Researcher: This site mixes exposed backbone, aromatic rings and charged side chains, so a binder must replace water on several kinds of surface. The target is four and a half LIM domains protein 5-like, from Neognathae.

Target: MENPTRMTSNRTDCHYCLQSLRGRKYALREENTYCVACYDSLFANPCEECKQPIECDSKDLAYKGRHWHEGCFKCAKCSRSLVEKPFAAKDELLLCTECYSDEYSSKCFHCQKTIMP

Starting minibinder: GNPIRNISVTLEMEDPDGNPIFGPVMAARRRDGSDDEKYLKKLKKRIRKEMKAFIKKIKKKKKKKKQ

Computed backbone of the complex, before any changes:
Amino acid sequence: MENPTRMTSNRTDCHYCLQSLRGRKYALREENTYCVACYDSLFANPCEECKQPIECDSKDLAYKGRHWHEGCFKCAKCSRSLVEKPFAAKDELLLCTECYSDEYSSKCFHCQKTIMP
Amino acid sequence: GNPIRNISVTLEMEDPDGNPIFGPVMAARRRDGSDDEKYLKKLKKRIRKEMKAFIKKIKKKKKKKKQ
């Protein structure tokens, strides 16, 4: 006899170290729960800018499978923050609207449209 | 407490020459459900407004090159 609800709906133990998560911050991954320490050790994404892991307690800004710390999400040309701002992206370079607008008026955009998979 | 969950959302649009541009990447926190949908709708509306302003600025610079 199956249970129509999820069979893990009431579990709050870390899936890796088995310590209780009751009343504590924890992370979810593929329907499993983890304490912060285990999650960071096992699964933290590396930041594209600084190459260090992004702890689950920190904001992980994600774009097309790449990840940044909040403080690392900045324009490649002027280094100003892109947090909560529109941006342009080509390959692995992020540009703020100001820098992109300046380059838009003076460069060929064919290379931006020809991207290898 | 609630689980820690990072959800990033943005919108992709094209500039006048067909190159992709993106709105702000906004992190959203998951809670018990329905309010997240209203929050995401509000974020998407804000993102679209900012992207339209960006495209307008690019169009202005393109017209200046025309002479």

Modeller: Every structure and binding outcome here comes from computation, not measurement. Each step applies swaps to the binder's running best.

Researcher: True or false: F22→V, R46→F, F54→M and K65→T together outperform the starting design.

Modeller: False, they are predicted to underperform. Originally, F22 packs against target Y63, K64, F87 and A89, R46 pairs with target E84, and F54 and K65 touch a target helix. The variant has no reliable pose, so the cause is unclear.

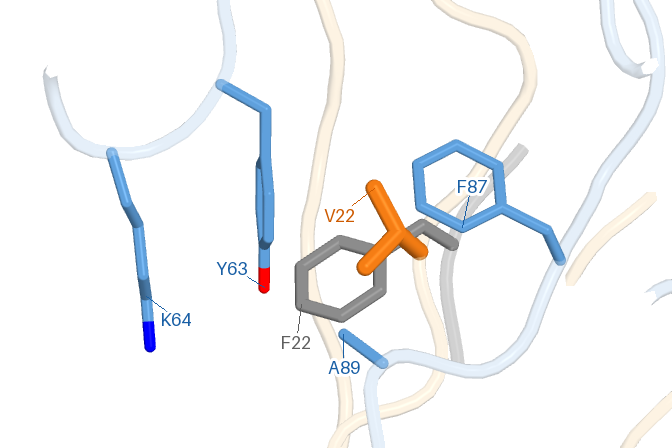
F22→V near target Y63, K64, F87 and A89, with the old side chain gray, the new orange and target residues blue. These views use one predicted model apiece and draw its polar contacts as dashes; only those that persist from model to model count as bonds in the text.

Researcher: Should P16→T with N19→M be avoided?

Modeller: Not necessarily; the predicted effect is neutral. Position 16 loses its faint contact with target Y104, and 19 still only grazes target Y100. The starting design stays.

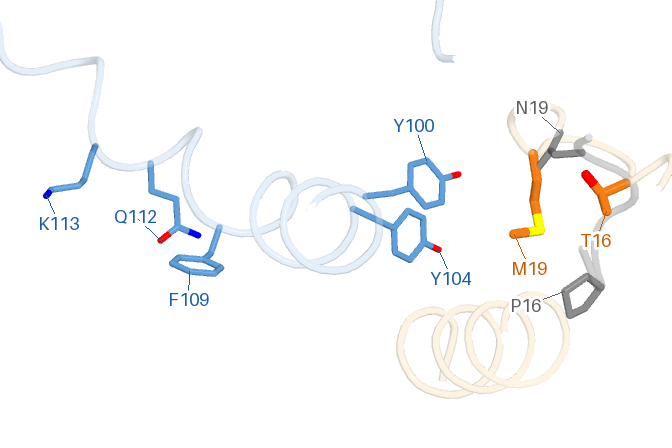
P16→T and N19→M near target Y100 and Y104.

Researcher: With I4→V and V25→M, does the binder hold on differently?

Modeller: Not really; predicted binding is similar, so neither is kept. I4 packs on target K25 and C56, and V25 on target L61, F73 and F87. The variant's pose is too uncertain to compare.

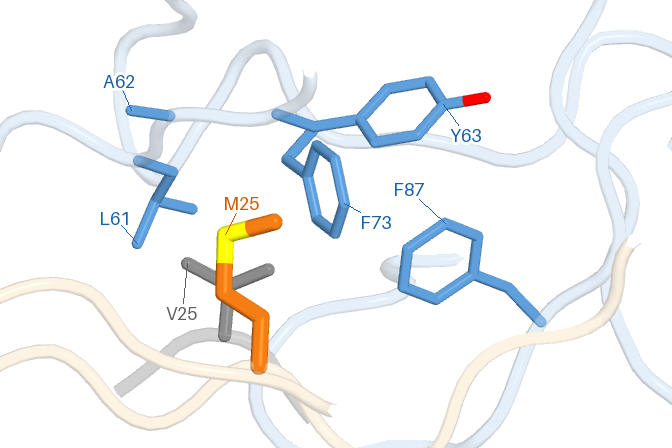
V25→M near target L61, F73 and F87.

Researcher: True or false: R5→K, D15→Q, R46→A and K62→R outperform the running best.

Modeller: Probably false; they are predicted to do worse, with some doubt. Alanine cannot retain R46's salt bridge to target E84, and D15's hydrogen bond to target Y100 may suffer, but no dependable pose confirms either explanation.

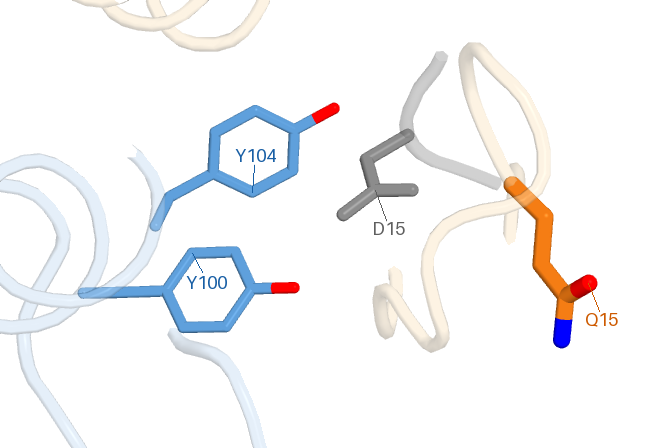
D15→Q near target Y100 and Y104, with the variant laid onto the earlier pose.

Researcher: Should E12→N be avoided?

Modeller: Not necessarily; it is neutral in the predictions and is left behind. This strand residue only brushes target K64, and asparagine makes no lasting contact.

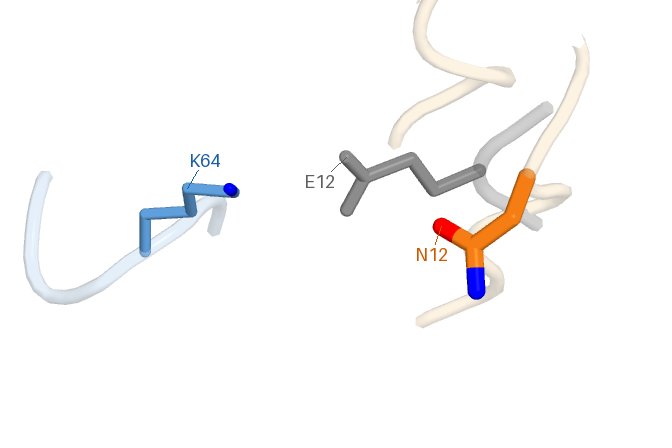
E12→N near target K64.

Researcher: Do N19→V and F22→T change the hold?

Modeller: Yes, the predicted hold improves, making this the running best. On the binder's second strand, V19 packs on target K90 and Y100. T22 keeps the backbone pairing with target F87 and hydrogen-bonds to target Y63, while binder P20 gains backbone pairing with target A89. Both new residues are beta-branched and suit strands, which may help, though their contributions are inseparable.

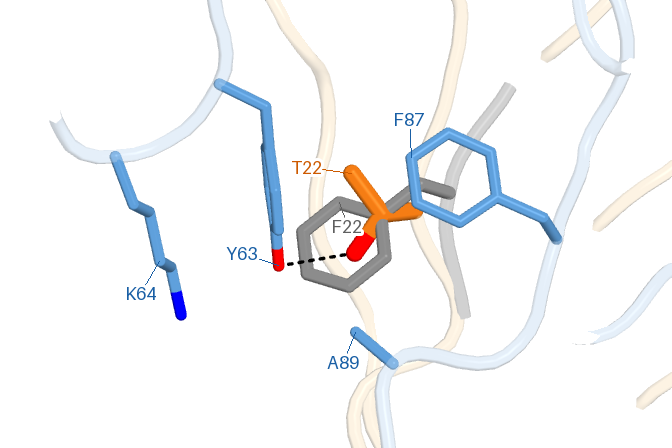
F22→T near target Y63, K64, F87 and A89.

Researcher: True or false: F54→I outperforms the running best.

Modeller: False, it is predicted to underperform. From the binder's helix, F54 spans target T97, Y100 and S101, whereas isoleucine reaches only T97. The ring's breadth seems to matter.

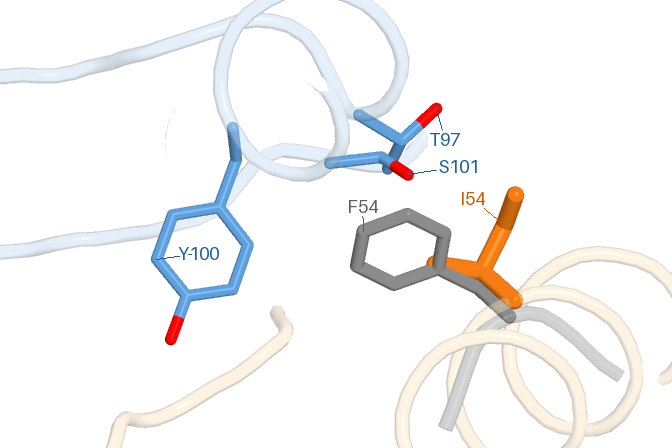
F54→I near target T97, Y100 and S101.

Researcher: Should I47→L with F54→L be avoided?

Modeller: Yes, predicted binding drops. Helix position 47 touches target K85 either way, but L54 retains only target T97. Leucine suits helices, yet apparently cannot replace the ring either.

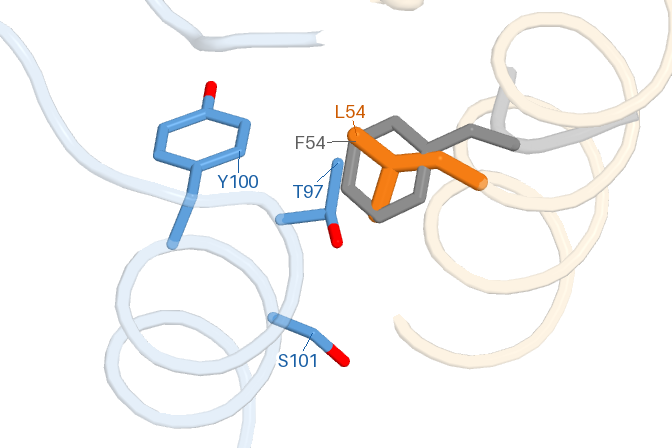
F54→L near target T97, Y100 and S101.

Researcher: Does I58→L alter the grip?

Modeller: Yes, the modelled grip strengthens, and this becomes the running best. The helix residue moves from target S101 and Y104 to Y100 and Y104. Branching farther from the backbone may let leucine fit against both tyrosines.

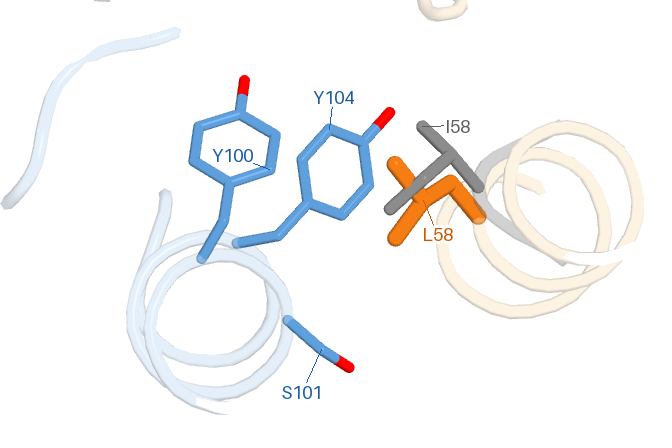
I58→L near target Y100, S101 and Y104.

Researcher: True or false: D17→W with L58→K outperforms the running best.

Modeller: False, predicted binding is far worse. Loop residue D17 gives up a hydrogen bond to target Y104 and a salt bridge to target K107, although tryptophan packs on the target helix. K58 leaves the tyrosines for target E98, the pose shifts, and binder D15 loses target Y100. The new contacts apparently cannot replace that network.

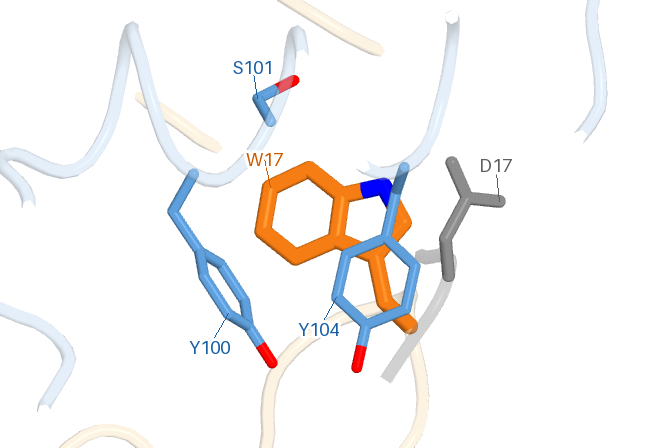
D17→W near target Y100, S101 and Y104, with the old binder laid onto the new pose.

Researcher: Should P3→L, P24→I, A28→I and K65→R be avoided?

Modeller: No, together they boost predicted binding and carry forward. Previously unengaged, position 3 now packs on target Y26, A27 and L28, and position 28 on target S58 and K59. Position 65 loses target F109. As the pose shifts, position 24 leaves target E84 for L61, Y63, F73 and F87, largely taking over from binder V25. Covering that hydrophobic patch plausibly helps, but no swap is isolated.

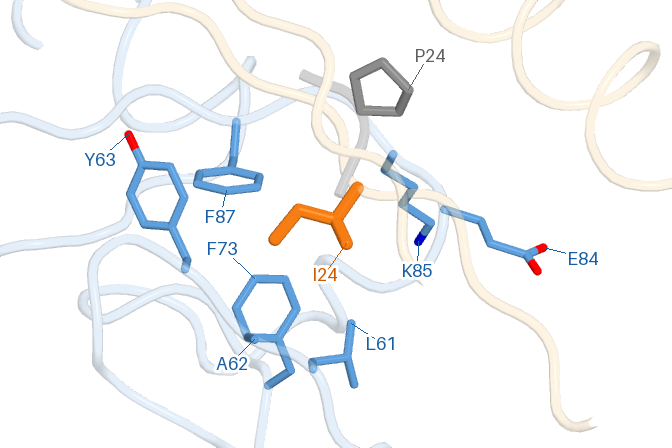
P24→I near target L61, Y63, F73, E84 and F87.

Researcher: With R5→E and M26→T, is the hold any different?

Modeller: Yes, it is predicted to improve, giving a new running best. Position 5 has no stable contact either way. T26 keeps target K59 and L61 but drops D60, while binder R46 gains a salt bridge to target E84. Threonine may steady the strand, though the contacts leave the gain largely unexplained.

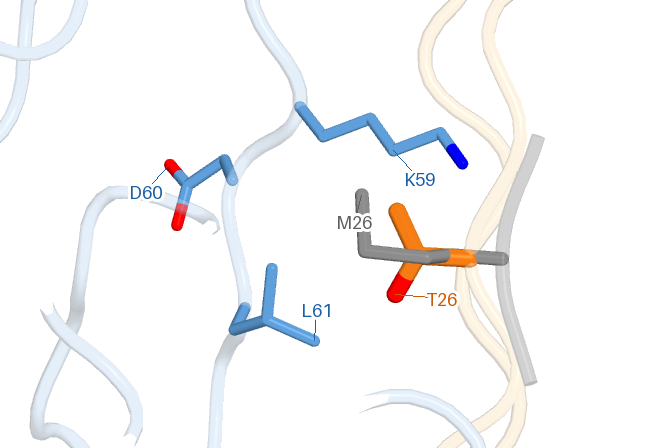
M26→T near target K59, D60 and L61.

Researcher: True or false: L3→D, I24→L, R30→Y and F54→T outperform the running best.

Modeller: False, they are expected to underperform. L24 keeps the hydrophobic patch, but D3 retains only target Y26, Y30 loses the salt bridge to target D57, and T54 reaches only target T97. Any of these losses could contribute.

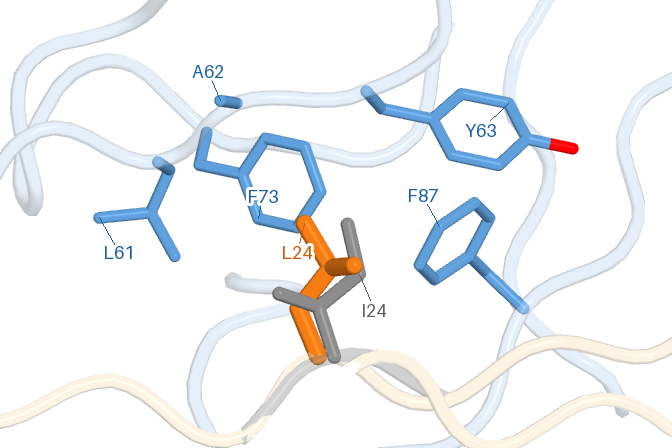
I24→L near target L61, Y63, F73 and F87.

Researcher: Should L3→V, T22→F, I28→R and R46→K be avoided?

Modeller: Yes, predicted binding falls sharply. V3 loses target A27 and L28, and F22 touches target A89 but cannot hydrogen-bond to Y63. R28 trades target S58 and K59 for D57, while K46 only skims target E84. Packing and polar contacts both suffer, so blame cannot be assigned.

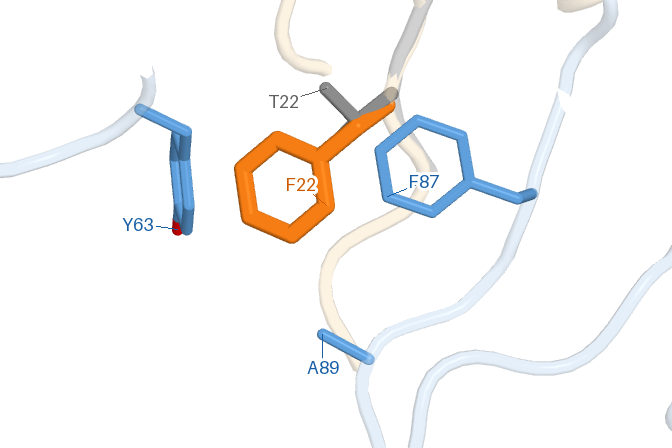
T22→F near target Y63, F87 and A89.

Researcher: Does S8→T make a difference to the hold?

Modeller: Not really; the prediction is about the same, so it is not kept. Both strand residues sit loosely beside target D60 and A62, and the extra methyl finds no real packing.

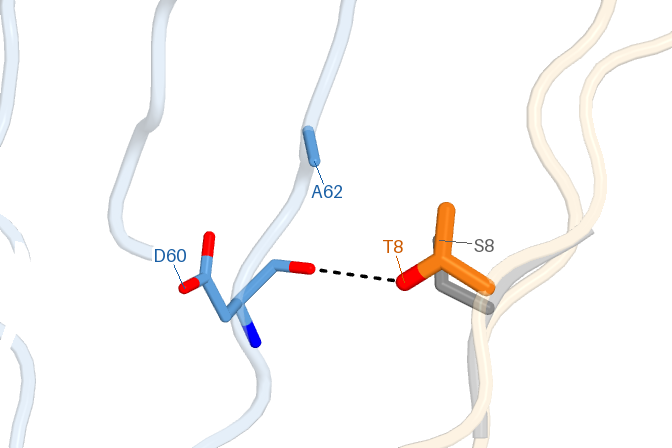
S8→T near target D60 and A62.

Researcher: True or false: N2→D with K61→R outperforms the running best.

Modeller: False, they tie in the predictions. Position 2 adds backbone pairing with target R24. Helix position 61 keeps its contacts with target S101, Y104 and S105 and adds a bond to S101's backbone. Extra hydrogen bonds may merely replace ones made to water.

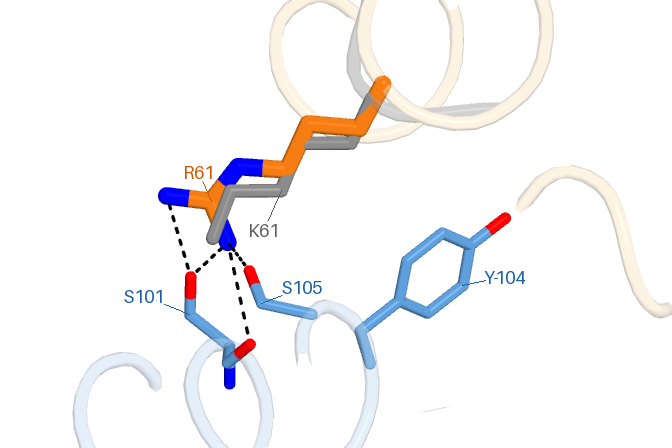
K61→R near target S101, Y104 and S105.

Researcher: Which design comes out best overall?

Modeller: The one combining P3→L, R5→E, N19→V, F22→T, P24→I, M26→T, A28→I, I58→L and K65→R. It is predicted to bind far better than the start, with a confidently modelled interface.

Final sequence: GNLIENISVTLEMEDPDGVPITGIVTAIRRRDGSDDEKYLKKLKKRIRKEMKAFIKKLKKKKKKRKQ

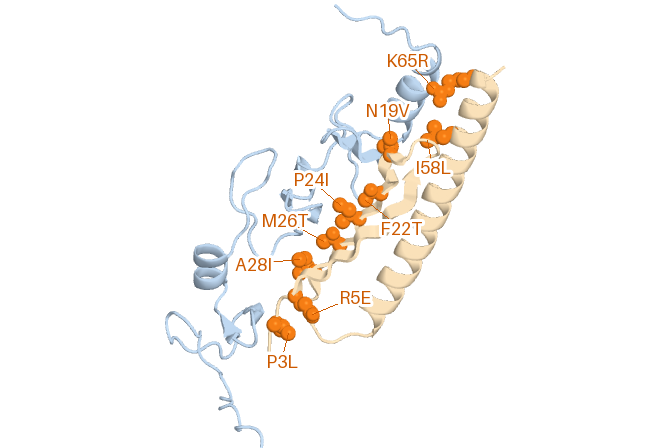
The final complex, with the target pale blue, the binder pale orange and changed side chains as orange spheres.

Researcher: What does this target want from a binder?

Modeller: The predictions favor a strand pairing with the backbone of target F87 and A89, with V19 against target Y100, a hydroxyl at 22 for target Y63, and an aliphatic side chain at 24 covering target L61, Y63, F73 and F87. Binder L3 and I28 extend the packing, though their support comes from combined swaps.

The evidence is cleanest on the binder's helix: a broad ring at 54 and leucine at 58, facing target Y100 and its neighbors. Around these, the favored design pairs binder D17, R30 and R46 with target K107, D57 and E84. Avoid smaller side chains at 54, and be wary of shortening L3, putting charge at 58 or removing those salt bridges.